User: A tryptophan sits on a strand of the ribosomal silencing factor RsfS from Gammaproteobacteria, in the site my 63-residue minibinder is modelled against. How do the two proteins meet?

Target: MSDITTLTSAVSPLAATQLSTEQLRDLVIDAMEDLKAQDISVLDVRAISDVTDIMIIASGASNRQVAAIANNVVEKAKAQGQQPVGTEGENNSEWVLVDLGDVIAHVMQPEVRAFYQLEKLWETAPEQVVNELASR

Starting binder: SNKEKKKIVKEGKEILKEIGIKEEAAEILAKLFDYAEKNPGPFSERFLEALLELAELFYEASQ

Structure prediction before any mutation:
């Protein structure tokens, strides 16, 4: 099969379907922008988390837009060979989580996002923790 | 699984109880664990593990 020869060439390290953290980050941001997600925030959590590298938080104005943005993230990731680990919260779509391994994406309605303040958790806490450990 | 999620939530709440809820970030974590305990929601096991890691870092910093 000529497809095997082509796939073998494409299956070298790149076709082993390992998107870098940065490639996956950019893919997620682009998928969110495609559907006009608002207030995209990118949080590098590598300094404090062994679970994932980057969390991305964005807003959709309605449950329909939240669901659509999250689905586009899933579909774009699959198109690049990144099978999602999982998706949560699709039922009511006030807050949908898409887990892509090295990147976890959160798409939230603005009221839900403002109530939980996820960005503050990662922006403030890591600095305080690093300062405390460094002073020891 | 839901059993593992509940275990992680319970551990997180216990850790935060030990250090108190005086930090803004600790208050946010407590709110998230409380929500995860009471509602089906967008909390994957892996996301809850990330929250637990942060709670543990707060505990270590408080020692």
């Amino acid at each position: 099969m000529s497809d095997i020869t082509t796939l073998t060439s494409a299956v070298s390290p790149l076709a082993a379907t390992q998107l870098s953290t940065e490639q996956l980050r950019d893919l997620v941001i682009d998928a969110m922008e495609d559907l006009k997600a608002q207030d995209i925030s990118v949080l590098d959590v590598r300094a404090i988390s062994d679970v994932t590298d980057i969390m991305i938080i964005a807003s959709g104005a309605s449950n329909r837009q939240v669901a659509a943005i999250a689905n586009n993230v899933v579909e774009k990731a699959k198109a690049q060979g990144q099978q999602p680990v999982g998706t949560e919260g699709e039922n009511n779509s006030e807050w949908v989580l898409v887990d892509l391994g090295d990147v976890i994406a959160h798409v939230m309605q603005p009221e839900v996002r403002a109530f939980y303040q996820l960005e503050k958790l990662w922006e403030t806490a890591p600095e305080q923790v690093v300062n405390e450990l460094a002073s020891r | 699984s839901n059993k593992e999620k509940k275990k992680i939530v319970k551990e997180g709440k216990e850790i935060l109880k030990e250090i108190g809820i005086k930090e803004e970030a600790a208050e946010i974590l407590a709110k998230l664990f409380d929500y995860a305990e009471k509602n089906p929601g967008p909390f994957s096991e892996r996301f809850l593990e990330a929250l637990l890691e942060l709670a543990e870092l707060f505990y270590e910093a408080s020692q």

Advisor: That tryptophan is target W95, touched by binder L32, P42, F43 and F47. The binder's second helix lies along target F115 to L121, while its third crosses the strands and reaches the target loop around V51. Every structure and outcome here is a computed estimate, not a measurement. Each design is compared with the reference, the best so far, initially your starting binder.

User: What does A61Y do?

Advisor: Predicted binding is about the same, so the reference stays. Near the end of the third helix, alanine only grazes target E132. Tyrosine rests against target P126, Q128 and V129 and hydrogen-bonds to Q128, but the added contact brings no clear benefit.

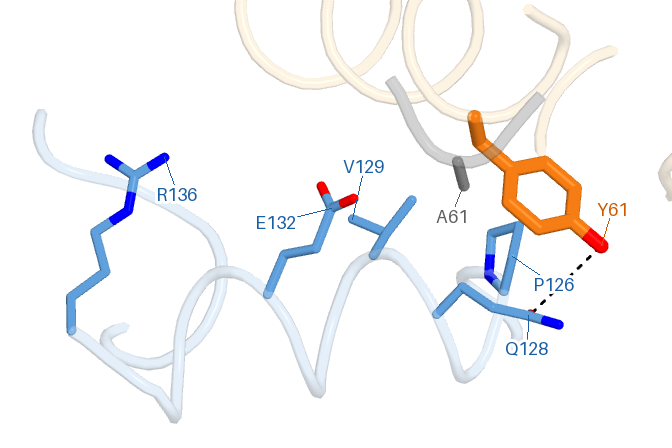
A61Y near target P126, Q128 and V129, with the old side chain gray, the new one orange and target residues blue. Dashes in these pictures mark polar contacts in a single prediction; the text goes by what most predictions agree on, which may be fewer bonds.

User: And I28L/P42L?

Advisor: The pair leaves predicted binding essentially unchanged and is not kept. In the second helix, L28 retains isoleucine's contacts with target Q117 and L121 and adds K120. Loop residue 42 moves from target W95 to G89, and binder K31 loses its hydrogen bond to the target F115 backbone.

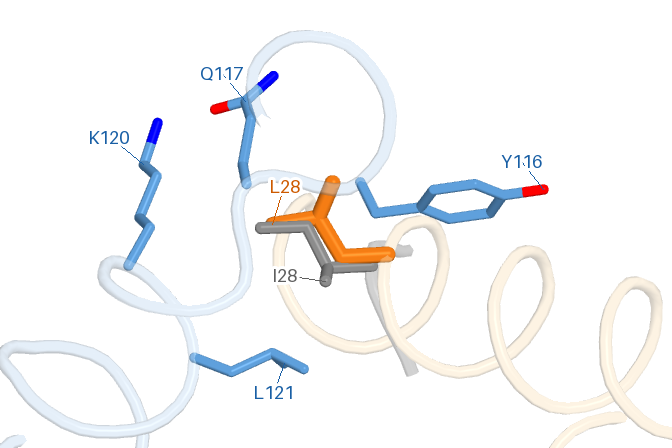
I28L beside target Q117, K120 and L121.

User: What about I28L/A61G?

Advisor: Predicted binding again holds level, and the reference stands. Here L28 trades target L121 for K120, while glycine, like alanine, hardly reaches target E132. Position 28 appears to accept either aliphatic shape.

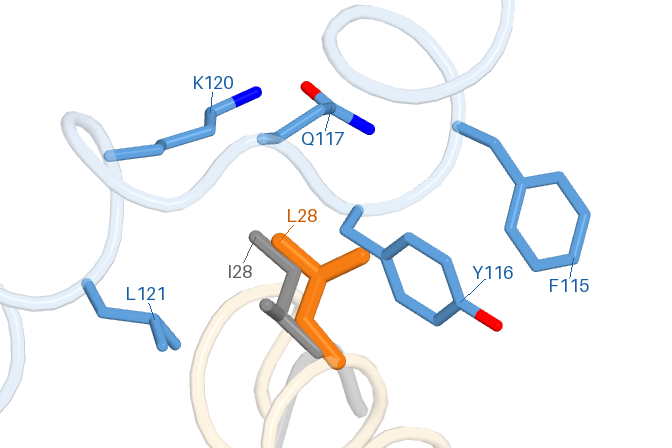
I28L with target Y116, Q117, K120 and L121.

User: How does I28F/L51V fare?

Advisor: Predicted binding is weaker, so both edits are dropped. F28 still meets target Q117 and L121, and binder V51, in the third helix, still meets target W122, but binder K31 loses its hydrogen bond. The ring may be too bulky or the valine too short; this design cannot separate them.

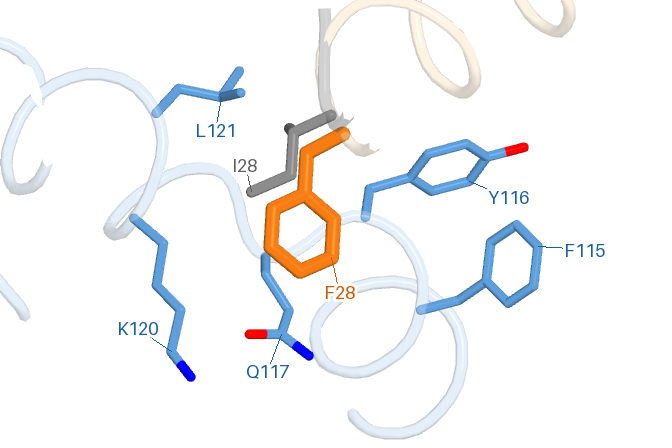
I28F next to target Q117 and L121.

User: What happens with F47M?

Advisor: It weakens predicted binding, and F47 stays. From the third helix, phenylalanine nestles among target M55, W95, L97, H106 and L118. Methionine keeps only M55 and L97, and binder E53 loses a hydrogen bond to target S49. A broad, rigid ring probably fills this largely hydrophobic pocket better than a flexible chain.

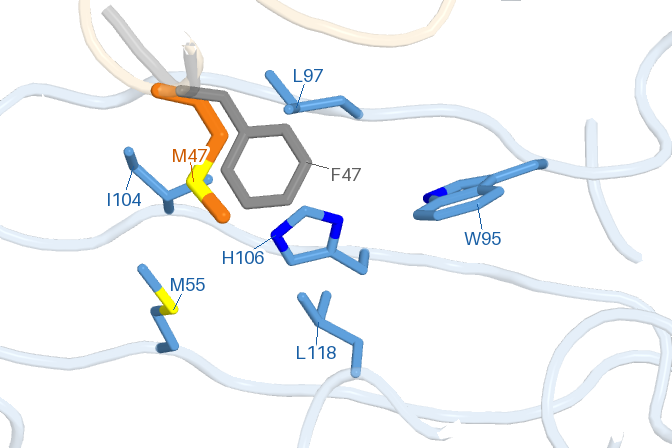
F47M among target M55, W95, L97, H106 and L118.

User: And Y35L?

Advisor: Predicted binding is stronger, making this the reference. Tyrosine, in the second helix, touches only target Y116, whereas leucine touches both Y116 and W95. Its compact, branched side chain seems to fit better against these two aromatic rings.

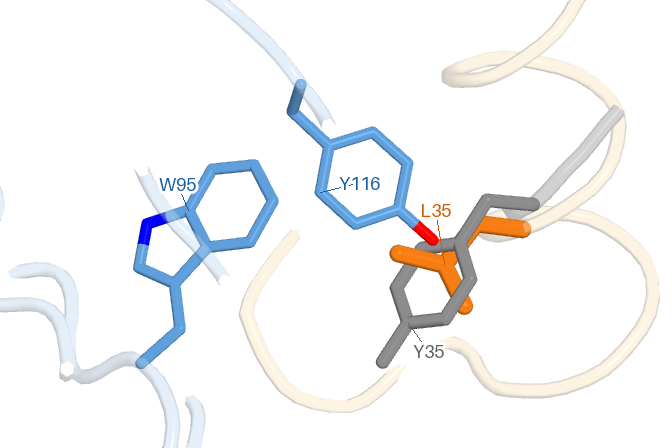
Y35L beside target W95 and Y116.

User: What does F58Y do?

Advisor: There is no real change in predicted binding, so F58 remains. Either ring on the third helix lies against target A125, P126 and V129, and the added hydroxyl finds no hydrogen-bond partner on the target.

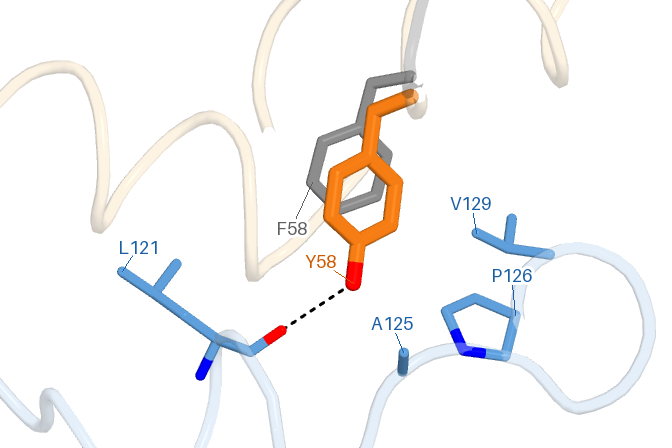
F58Y near target A125, P126 and V129.

User: How about K31N/L32W?

Advisor: Predicted binding comes out weaker, and the pair is set aside. In the second helix, N31 gives up lysine's hydrogen bond and its packing against target F115 and Y116. W32 keeps leucine's partners, target W95, Y116 and L118, and adds a hydrogen bond to the Y116 backbone. However, binder L51 leaves target W122 and binder F58 leaves target V129. Tryptophan's bulk may disturb the neighboring helix, though neither edit is isolated.

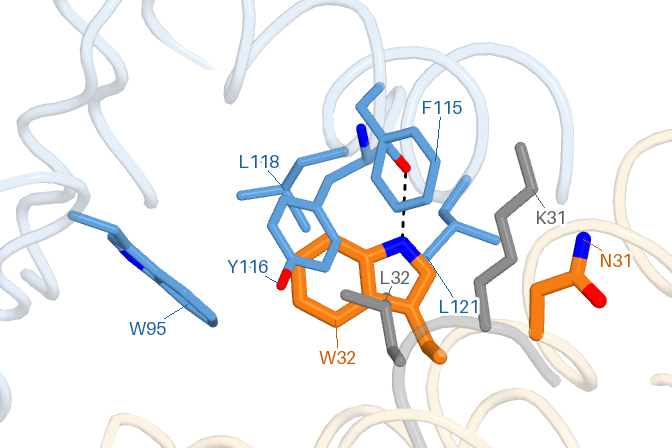
K31N/L32W with target W95, F115, Y116 and L118.

User: And E24D?

Advisor: Predicted binding is similar, so the reference is retained. Glutamate, early in the second helix, forms a salt bridge with target K120, while the shorter aspartate makes no lasting contact. That bridge apparently contributes little here.

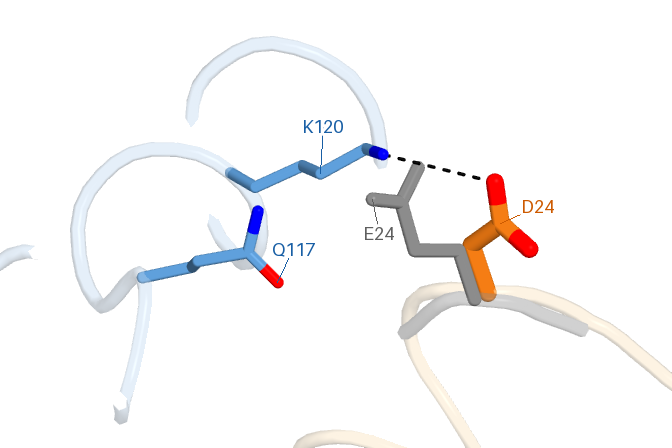
E24D near target Q117 and K120.

User: What comes of L35F?

Advisor: Weaker predicted binding, so L35 stays. Phenylalanine keeps target Y116 but loses W95, repeating tyrosine's pattern. Both aromatic residues trail leucine, which suggests that the difficulty is the ring's shape more than tyrosine's hydroxyl.

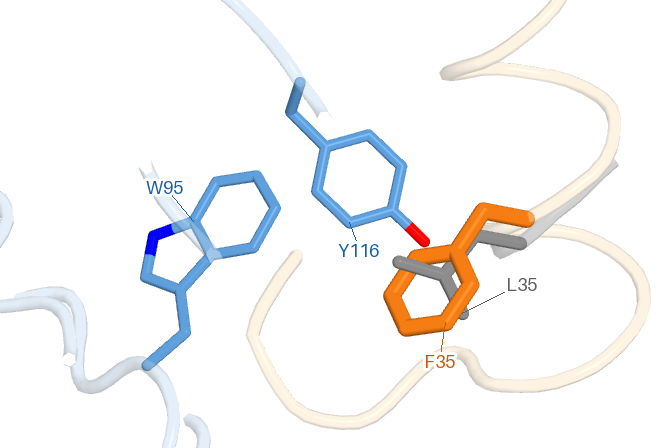
L35F beside target W95 and Y116.

User: How does I28V compare?

Advisor: Predicted binding barely moves, and I28 remains. The smaller valine lets go of target K120 but holds Q117 and L121, and binder L32 now also reaches target L121. A modest aliphatic side chain seems sufficient.

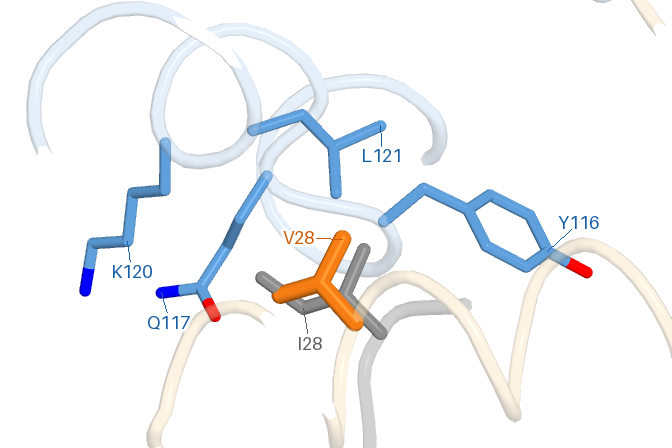
I28V with target Q117, K120 and L121.

User: And L57F?

Advisor: This design roughly matches the reference in predicted binding and is not adopted. The third-helix residue exchanges target P126 for I48 and V129, while binder F58 loses target V129. The ring may simply redistribute hydrophobic contact.

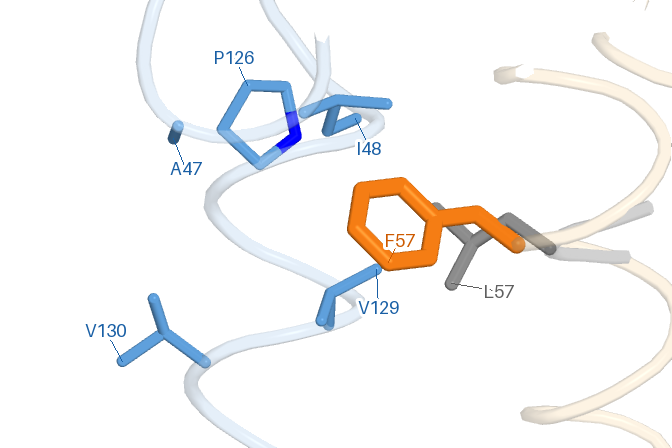
L57F near target I48, P126 and V129.

User: What about R46K?

Advisor: Predicted binding weakens, so R46 is kept. Early in the third helix, arginine forms a salt bridge with target D99 and hydrogen-bonds to the backbones of target V51 and G101. Lysine preserves the bridge and the G101 bond and touches target I104, but loses the V51 bond. Charge alone seems insufficient: arginine's forked guanidinium can span backbone sites that a single amine cannot.

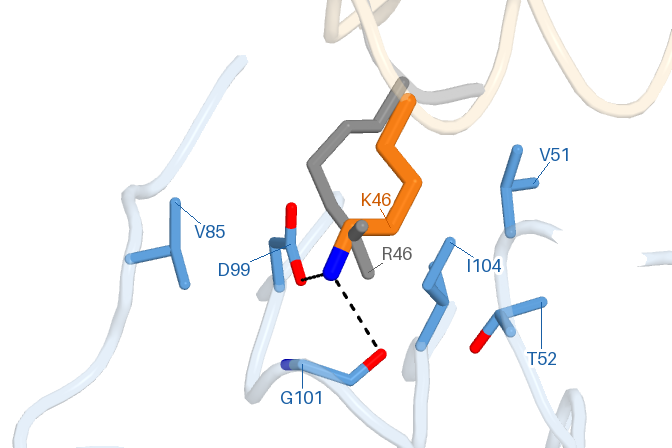
R46K among target V51, D99, G101 and I104.

User: What does E23N do?

Advisor: It gives stronger predicted binding and joins Y35L in the reference. In the loop before the second helix, glutamate has no stable target partner, and asparagine only brushes target Q128, so contacts explain little. Removing a negative charge near an acidic target might help.

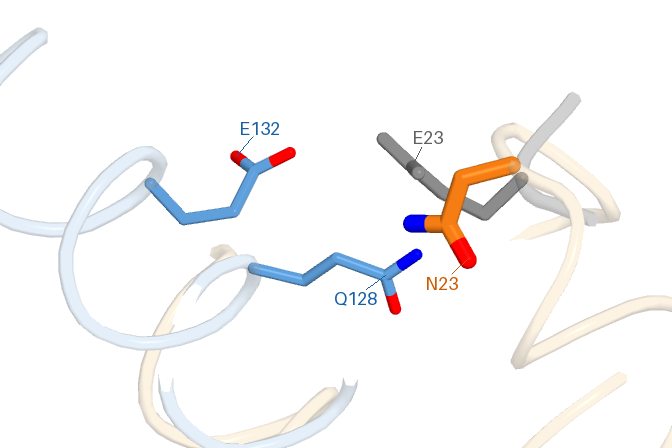
E23N near target Q128 and E132.

User: And A26L?

Advisor: Predicted binding is effectively unaltered, and A26 stays. Neither side chain at this second-helix position keeps contact with the target, so the extra hydrophobic surface presumably goes unused at the interface.

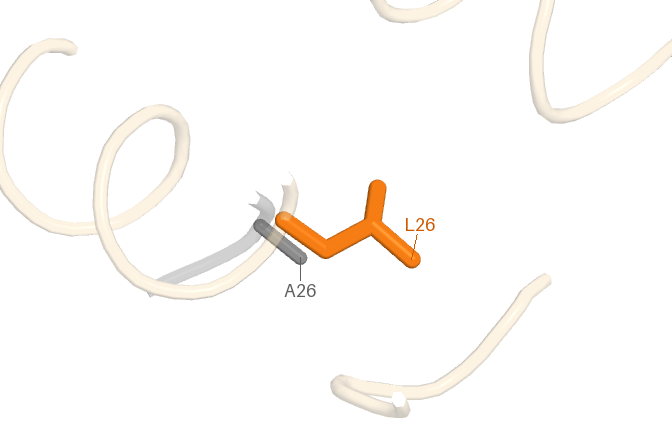
A26L, with no target residue close enough to draw.

User: How does E24D/K31N fare?

Advisor: Predicted binding becomes stronger, and both edits enter the reference. D24 keeps the salt bridge with target K120, packs against it, and hydrogen-bonds through its own backbone to target Q128. N31 releases target F115 and Y116, while binder A25, L35 and A50 gain target A125, F115 and W122, respectively. Some other packing on target W95 and W122 disappears, suggesting that the binder settles differently. E24D alone is neutral on an earlier reference, so the gain may come from K31N, the pairing, or having N23 alongside.

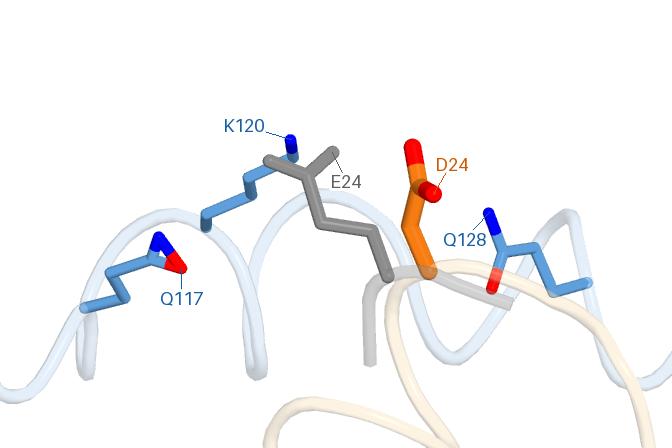
E24D beside target Q117, K120 and Q128.

User: What about E53K/S62D?

Advisor: Together they make predicted binding weaker, and neither is kept. In the third helix, E53 hydrogen-bonds to target S49 and the target D50 backbone. Lysine scarcely reaches D50, despite its complementary charge. Binder D62 loses serine's contact with target E132, perhaps through repulsion. Either loss could be responsible.

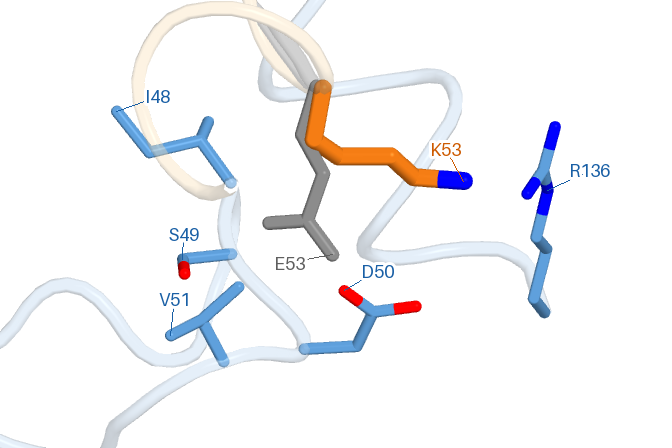
E53K next to target S49 and D50.

User: And A50Y?

Advisor: Predicted binding is much weaker, so alanine remains. On the third helix, A50 tucks against target V51 and W122. Tyrosine also reaches target V45, S49 and M55, but binder D24 and A25 lose contacts along the target's helical side. The large ring probably wedges the proteins out of their close fit.

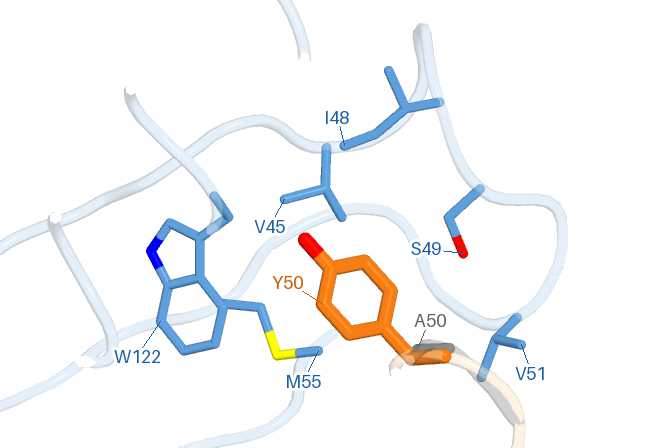
A50Y among target V45, S49, V51, M55 and W122.

User: What happens with N23E/Q63W?

Advisor: Far weaker predicted binding results, and the reference stands. Binder residue 23 loses its contact with target Q128, and the terminal residue loses its backbone hydrogen bond to target R136. Binder A25 also detaches from target A125 and Q128. This agrees with the earlier preference for N23, but the tryptophan may share the blame.

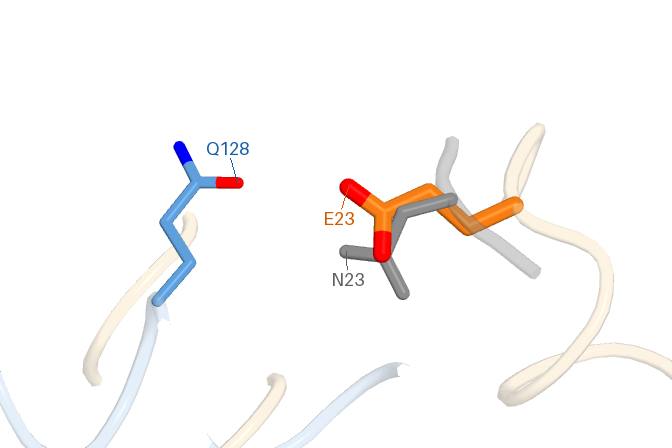
N23E near target Q128.

User: Which design is best overall?

Advisor: The one carrying E23N/E24D/K31N/Y35L, with far stronger predicted binding than the start and a confidently modelled interface.

Its sequence: SNKEKKKIVKEGKEILKEIGIKNDAAEILANLFDLAEKNPGPFSERFLEALLELAELFYEASQ

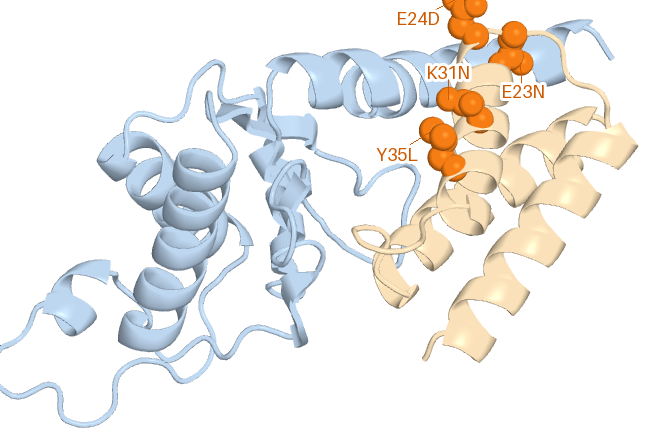
The whole final complex, with the target pale blue, the binder pale orange and side chains that differ from the start as orange spheres.

User: What does this target want from a binder?

Advisor: The predictions favor a closely fitted hydrophobic center: an aromatic ring at binder 47 for the pocket beside target W95, leucine at binder 35 against target Y116, and a small residue at binder 50 against target V51 and W122. Around it, they favor arginine at binder 46, pairing with target D99 and nearby backbone, and asparagine over glutamate at binder 23. Binder D24 with N31 is favored as a pair, and E53 looks worth keeping for its hydrogen bonds, though that evidence also comes from a double edit.

Binder 28 accepts isoleucine, leucine or valine, and positions 26, 57, 58 and 61 tolerate the larger residues tried without benefiting. The predictions argue against rings at binder 35 or 50, methionine at 47 and lysine at 46. On this surface, they favor a matching shape and well-placed hydrogen bonds over simply touching more of the target.